Mutating a nanobody against a nuclear transport factor 2 family protein

The site on this nuclear transport factor 2 family protein from Erythrobacteraceae poses a mixed chemical problem. Aromatic rings and valines lie among acidic side chains and exposed backbone, so a binder has to cover greasy surface without stranding the polar groups beside it. The binder here is a 114-residue nanobody (VHH). Every complex described is a computer model, and every outcome is a prediction drawn from such models, not a measurement.

Target sequence: MRHSAIAILACTTLASAAPLGAQTQRDVVSEHNAAYSAGDFDAFMQTFADDAVVVVEGYEFRGRAAIAQSYAPNFGPGAPQARIQRAGRATGGGVVQRESYVYADGTEVCCTVTAIWVEGGEIVRVMVDTGQLGG

Starting nanobody: DVQLQESGGGLVQAGGSLRLSCAASGSTLREGTTGWWRQAPGKEREFVARIFRGILTELADSVKGRFTISIDSAENTLALQMNRLKPEDTAVYYCFAREGGEYWGQGTQVTVSS

Co-folded model of the target and the binder:
């Protein structure tokens, strides 16, 4: 059973509770975002499907190995803490979120818009810098 | 206007290390896409490494495990740490940045002797 109240109460950065299907998608995205912010690379990577695709500026990182290589430097020393400023709905039932990145020197780089799609409890597609949420 | 200036090139023995730096003015490197390309004599320019929007890193297959790319936000500089250098890495290395347009540095020569 997905606990929408638990997911929302445990993470203040996500939108309010939604129908169970949307709740499942938000739970996986919430785990993904929490792992990113905590610097937990293994937990972060576990949210991806084996054949997931991350797309940025038309370039595709296909499969978990390529995705891991692309993100790994952003989990090492000096890596930023991801912050989710707001979230909304993407076309096809995904999550669109506005992200900023806070570095150890206090610098905050804003903003990246990321769309995330989930199938079978795993992230199958991420599109980075897809435009503004609901803008 | 964006300006990029590379430094850190030189002559190094095979197996050695070298660190390239690219100082940027007129842009914030972490907010765009930035990286390194190289060109050996008589060859086309080839991709080495880049960071997309400060988040995602791509390395060419030929340098994976040997080269590391990073941005120093406080100094607004892009670095390329090159380890276990091979004669095949000999080239002019160009810093690039994409932020509204594409910008290139003048290049810095790296020569790896056997």
């Amino acid at each position: 059973m997905r606990h929408s109240a638990i997911a929302i109460l445990a993470c203040t950065t996500l939108a309010s509770a939604a129908p169970l299907g949307a709740q499942t998608q938000r739970d996986v995205v919430s785990e993904h975002n929490a792992a990113y912010s905590a610097g937990d690379f293994d937990a972060f990577m576990q949210t991806f499907a084996d054949d997931a695709v991350v797309v940025v500026e038309g370039y595709e990182f296909r499969g978990r190995a390529a995705i891991a290589q692309s993100y790994a430097p952003n989990f090492g020393p000096g890596a930023p803490q991801a912050r989710i400023q707001r979230a909304g709905r993407a076309t096809g039932g995904g999550v669109v979120q506005r992200e900023s990145y806070v570095y150890a020197d206090g610098t905050e780089v804003c903003c990246t818009v990321t769309a995330i799609w989930v199938e079978g409890g795993e992230i199958v597609r991420v599109m980075v810098d897809t435009g503004q949420l609901g803008g | 206007d964006v300006q990029l200036q590379e430094s850190g090139g030189g002559l190094v023995q095979a197996g050695g290390s070298l660190r390239l730096s690219c100082a940027a003015s007129g842009s914030t490197l972490r907010e765009g896409t930035t990286g390194w390309w190289r060109q050996a004599p008589g060859k086309e320019r080839e991709f080495v490494a880049r960071i997309f929007r400060g988040i995602l890193t791509e390395l060419a297959d030929s340098v994976k495990g040997r080269f590391t790319i990073s941005i120093d936000s406080a100094e607004n500089t892009l670095a390329l740490q090159m380890n276990r250098l091979k004669p095949e890495d000999t080239a002019v290395y160009y810093c690039f940045a994409r932020e509204g347009g594409e910008y290139w540095g003048q290049g810095t020569q790296v020569t790896v002797s056997s």

Numbering runs sequentially along each chain, without an antibody numbering scheme. At the start, the nanobody's CDR1 touches the target's Y103, V109 and E57, its CDR2 covers a patch that includes V56, Y59, F61 and Y71, and R98 in its CDR3 forms a salt bridge with target E57. Each candidate carries mutations in the nanobody and is compared with the current lead, initially this starting design.

1. E58I, in CDR2, gives a large predicted loss. The original glutamate hydrogen-bonds to target Y59 and lies against Y59 and F61, while the candidate has no reliably modeled pose. Isoleucine could cover aromatic rings, but it cannot accept a hydrogen bond, which suggests that this position needs more than a greasy surface.

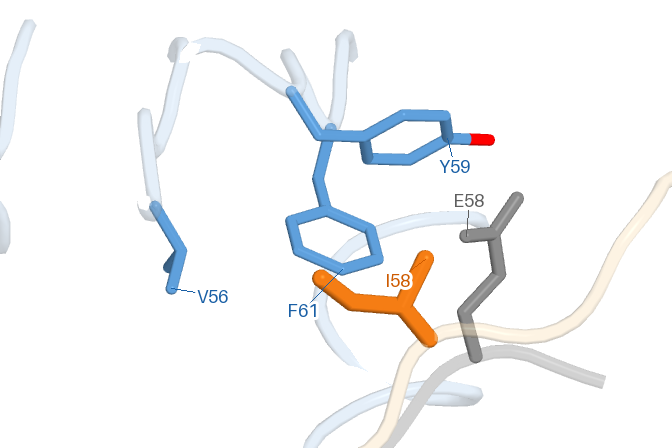
E58I beside target V56, Y59 and F61, with the old side chain in gray, the new one in orange and target residues in blue. Only one of the repeated predictions is pictured each time, with dashes for its possible hydrogen bonds; the discussion ignores those that don't recur across predictions.

2. T33Y/F52Y/E58L is expected to be a much weaker binder. In the current lead, T33 of CDR1 hydrogen-bonds to target E57, and F52 of CDR2 rests on target V56, E57, Y59 and F61. The candidate enlarges the first, adds a hydroxyl to the second and removes the acid at 58. The model cannot place it with confidence, and no single mutation can be blamed.

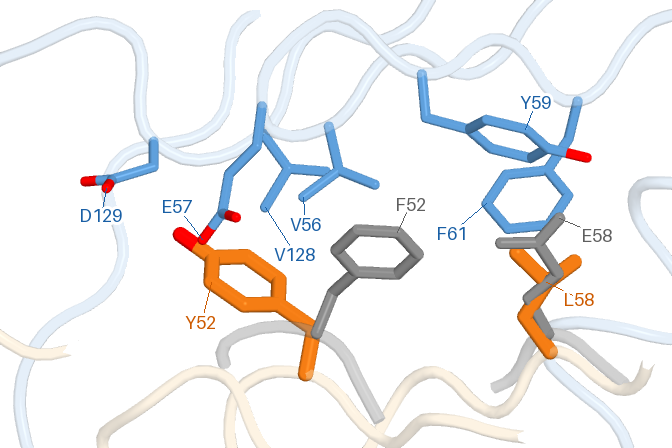
F52Y and E58L laid onto the earlier design's pose, near target V56, E57, Y59 and F61.

3. R30W, in CDR1, is predicted to destabilize the complex. Arginine lies along target Y103 and V109, whereas tryptophan reaches only V109. Elsewhere, the nanobody's I55 gains a backbone hydrogen bond to target N74, but its R53 loses one to the backbone of target C111. The rigid indole may fit less well than the flexible arginine.

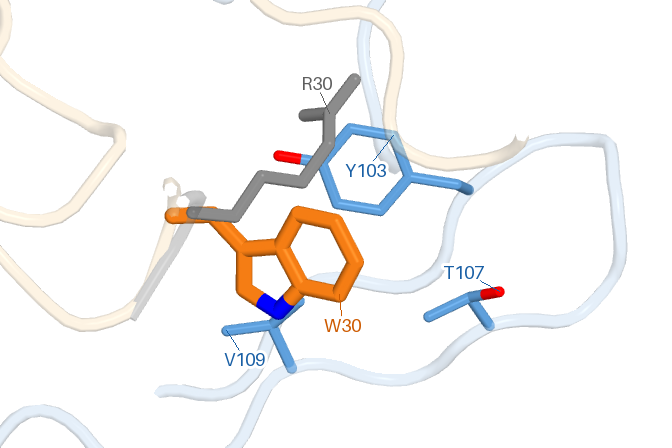
R30W near target Y103, T107 and V109.

4. With R30D/T33Q, the predicted loss is large. Aspartate reverses the charge at 30 and lacks the long stem that touches target Y103 and V109, while glutamine lengthens the side chain that hydrogen-bonds to target E57. Either could be responsible, and no dependable pose emerges to tell them apart.

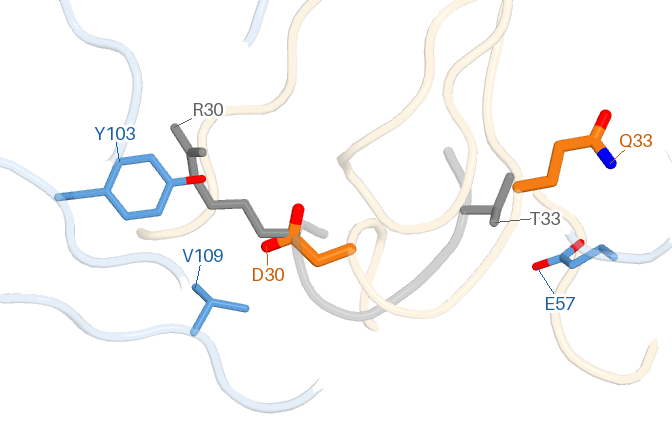
R30D and T33Q with target E57, Y103 and V109.

5. R30G/L56Y is predicted to destabilize the complex severely. Glycine removes the side chain at 30 altogether. In CDR2, L56 sits among target V56, F61, S70 and Y71, a largely hydrophobic recess where tyrosine may be too long or too polar. That remains a guess, since two positions change and the pose is uncertain.

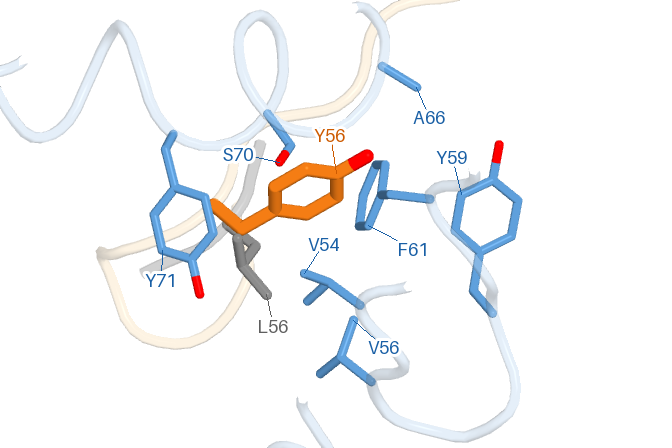
L56Y laid onto the earlier design's pose, among target V56, F61, S70 and Y71.

6. E58R is expected to make a far weaker binder. It puts a longer, positive side chain where glutamate accepts a hydrogen bond from target Y59, and the model finds no convincing placement. Since isoleucine also fares badly here, the likeliest reading is that the carboxylate matters, and that polarity alone does not replace it.

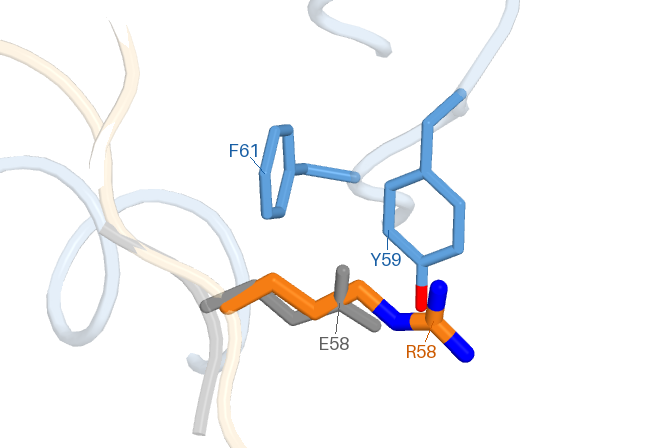
E58R next to target Y59 and F61.

7. L56Q brings a steep predicted loss. Glutamine is close to leucine in size, but it would carry an amide into the space bounded by target V56, F61, S70 and Y71. Burying that group without partners is a plausible cost, although the candidate's pose is too uncertain to confirm it.

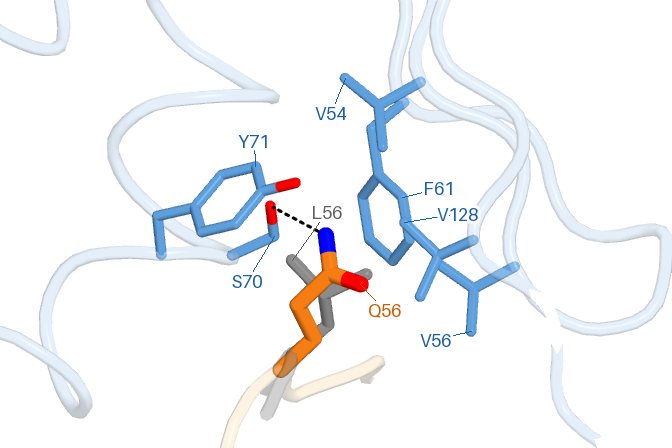
L56Q surrounded by target V56, F61, S70 and Y71.

8. For R30V/T33S/L56F, the prediction is a much weaker binder, again without a trustworthy pose. Valine shortens the reach toward target Y103, serine keeps the hydroxyl at 33 but drops a methyl, and phenylalanine puts a broad ring in leucine's place. Their effects cannot be separated. The starting design is still the current lead.

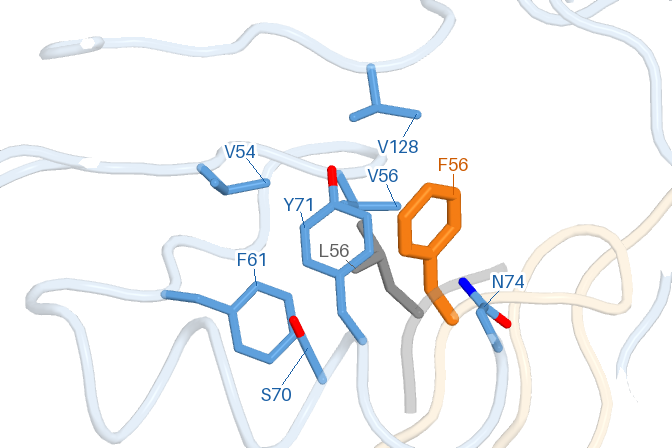
L56F with target V56, F61, S70 and Y71.

9. R30H/I55G/T57R is predicted to stabilize the complex. Histidine keeps the packing on target Y103 and adds a hydrogen bond to it, while letting go of V109. In CDR2, glycine gives up isoleucine's packing on target Y101 and T112 and only grazes S70, P73 and N74. Arginine at 57 preserves threonine's backbone-to-backbone hydrogen bond with target S70 and its contact with P73.

The pose shifts as well. The nanobody's L56 loses its packing on target S70, but its R53 now lies against target V109 and hydrogen-bonds to the backbones of C110 and T130. Removing bulk at 55 may let the loop settle differently, though no mutation is tested alone. All three are carried forward in the current lead.

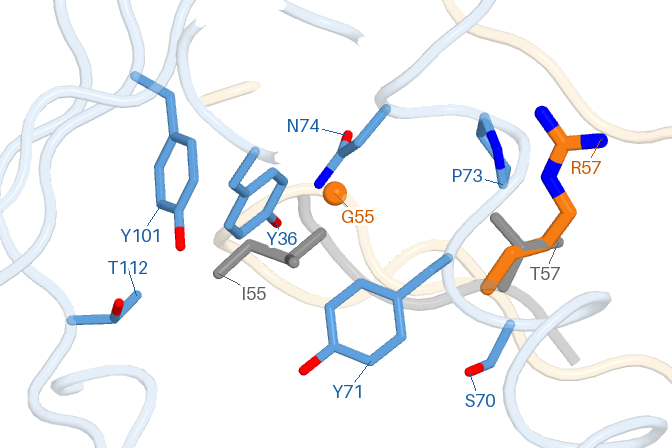
I55G and T57R near target S70, P73, N74, Y101 and T112.

10. E58D yields a predicted gain. In the current lead, glutamate touches target Y59 and F61 but no longer hydrogen-bonds to Y59. Aspartate touches only F61, and the nanobody's R50 gains a hydrogen bond to Y59. The shorter acid may make room for R50 while keeping the negative charge that isoleucine and arginine lack. E58D joins the current lead.

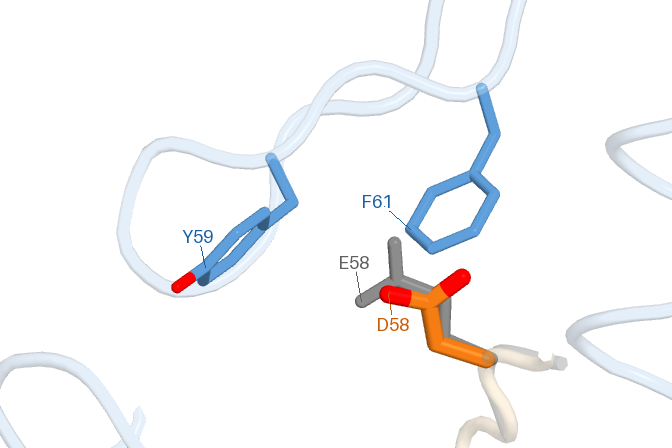
E58D beside target Y59 and F61.

11. H30V/F52V is expected to be a far weaker binder. Valine at 30 cannot make histidine's hydrogen bond to target Y103, and valine at 52 is probably too small to span target V56, E57, Y59 and F61 as phenylalanine does. With no credible pose, the share of each is unknown, and neither is kept.

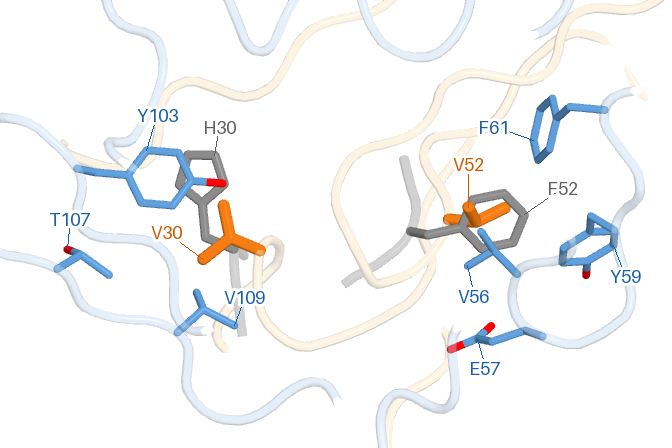
F52V and H30V with target V56, E57, Y59, F61 and Y103.

12. H30F produces a large predicted loss. Histidine both touches and hydrogen-bonds to target Y103, whereas phenylalanine leaves it for target T107 and V109. Tryptophan also loses Y103, so contact with this tyrosine appears to matter more than hydrophobic contact nearby. Histidine stays in the current lead.

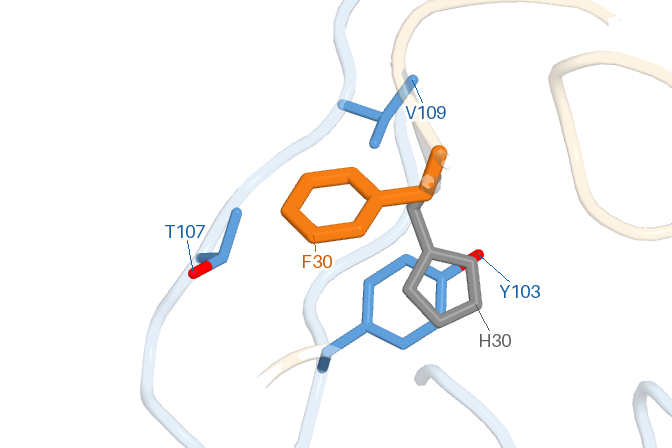
H30F near target Y103, T107 and V109.

13. G54L, in CDR2, is predicted to destabilize the complex greatly. The glycine backbone hydrogen-bonds to target N74, and leucine trades that bond for packing on target Y101 and V128. Glycine can adopt backbone angles that strain other residues, so the new contacts may come at the price of the loop's shape. The mutation is dropped.

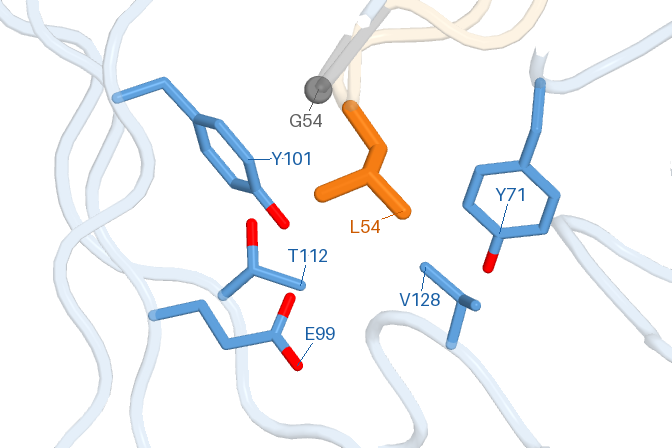
G54L with target Y71, Y101, T112 and V128.

14. T28N/E99F is expected to be a stronger binder. In CDR1, threonine only brushes target T107, while asparagine's amide forms a hydrogen bond with it. In CDR3, position 99 makes only glancing contact with target Q132 as either glutamate or phenylalanine. The new bond is the visible change, but neither mutation is isolated, so both pass into the current lead without separate credit.

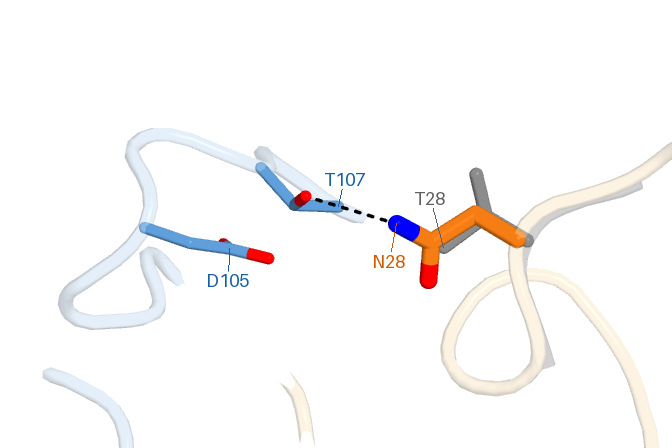
T28N near target D105 and T107.

15. L56S results in a large predicted loss. Leucine in the current lead rests on target S70 and Y71. With serine, the nanobody adopts a different pose, in which position 56 merely skims target A38. Together with the glutamine result, this suggests that leucine's hydrophobic bulk helps hold CDR2 in place. The current lead is unchanged.

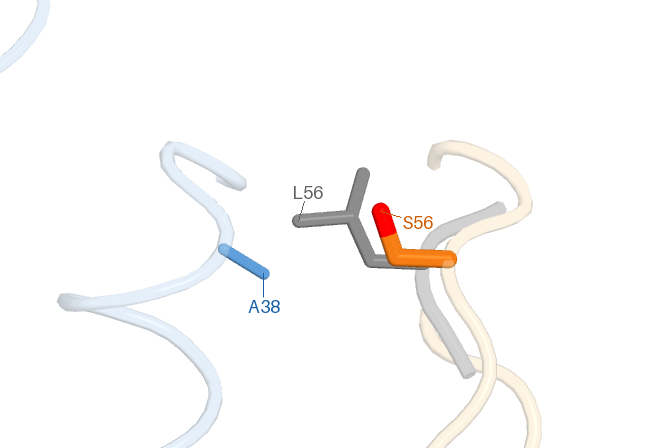
L56S near target A38, with the old binder laid onto the new pose.

The best design overall is candidate 14, which differs from the start by T28N/R30H/I55G/T57R/E58D/E99F. It is expected to be a much stronger binder than the starting nanobody, and its interface is modeled with confidence.

Its sequence: DVQLQESGGGLVQAGGSLRLSCAASGSNLHEGTTGWWRQAPGKEREFVARIFRGGLRDLADSVKGRFTISIDSAENTLALQMNRLKPEDTAVYYCFARFGGEYWGQGTQVTVSS

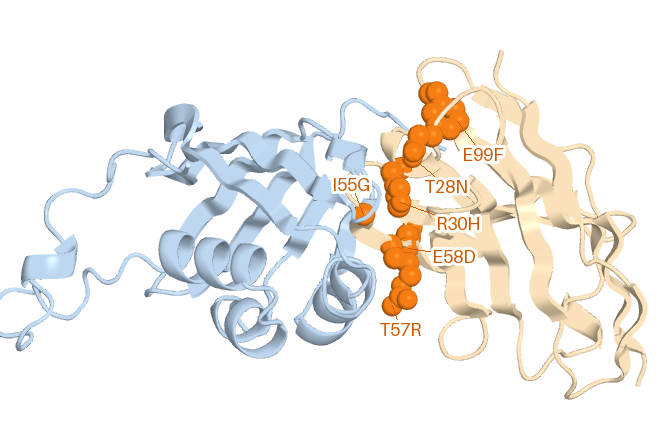
The whole final complex, with the target in pale blue, the nanobody in pale orange and side chains that differ from the start as orange spheres.

For this target, the predictions favor an interface carried mainly by CDR2, with hydrophobic side chains at its center. The nanobody's F52 spreads over target V56, E57, Y59 and F61, and its L56 rests on target S70 and Y71. Leucine is the supported choice at 56, while alternatives at 52 appear only alongside other mutations. Glycine suits 54, where the backbone bonds to target N74, and is compatible with 55. Position 58 favors an acid, preferably aspartate, which sits on target F61 as the nanobody's R50 bonds to Y59.

Polar contacts surround this center, many of them to the target's backbone. The nanobody's R53 bonds to target C110, C111 and T130, its R57 to Q69 and S70, and its R98 to L133 and G134. Target E57 takes a salt bridge from R98 and a hydrogen bond from T33. In CDR1, the favored design has N28 bonding to target T107 and H30 against target Y103, although that histidine shows packing without a hydrogen bond in the final model.

The predictions argue against polar replacements for L56, a hydrophobic or positive side chain at 58, leucine's bulk at 54, and large hydrophobic rings at 30 that lose touch with target Y103.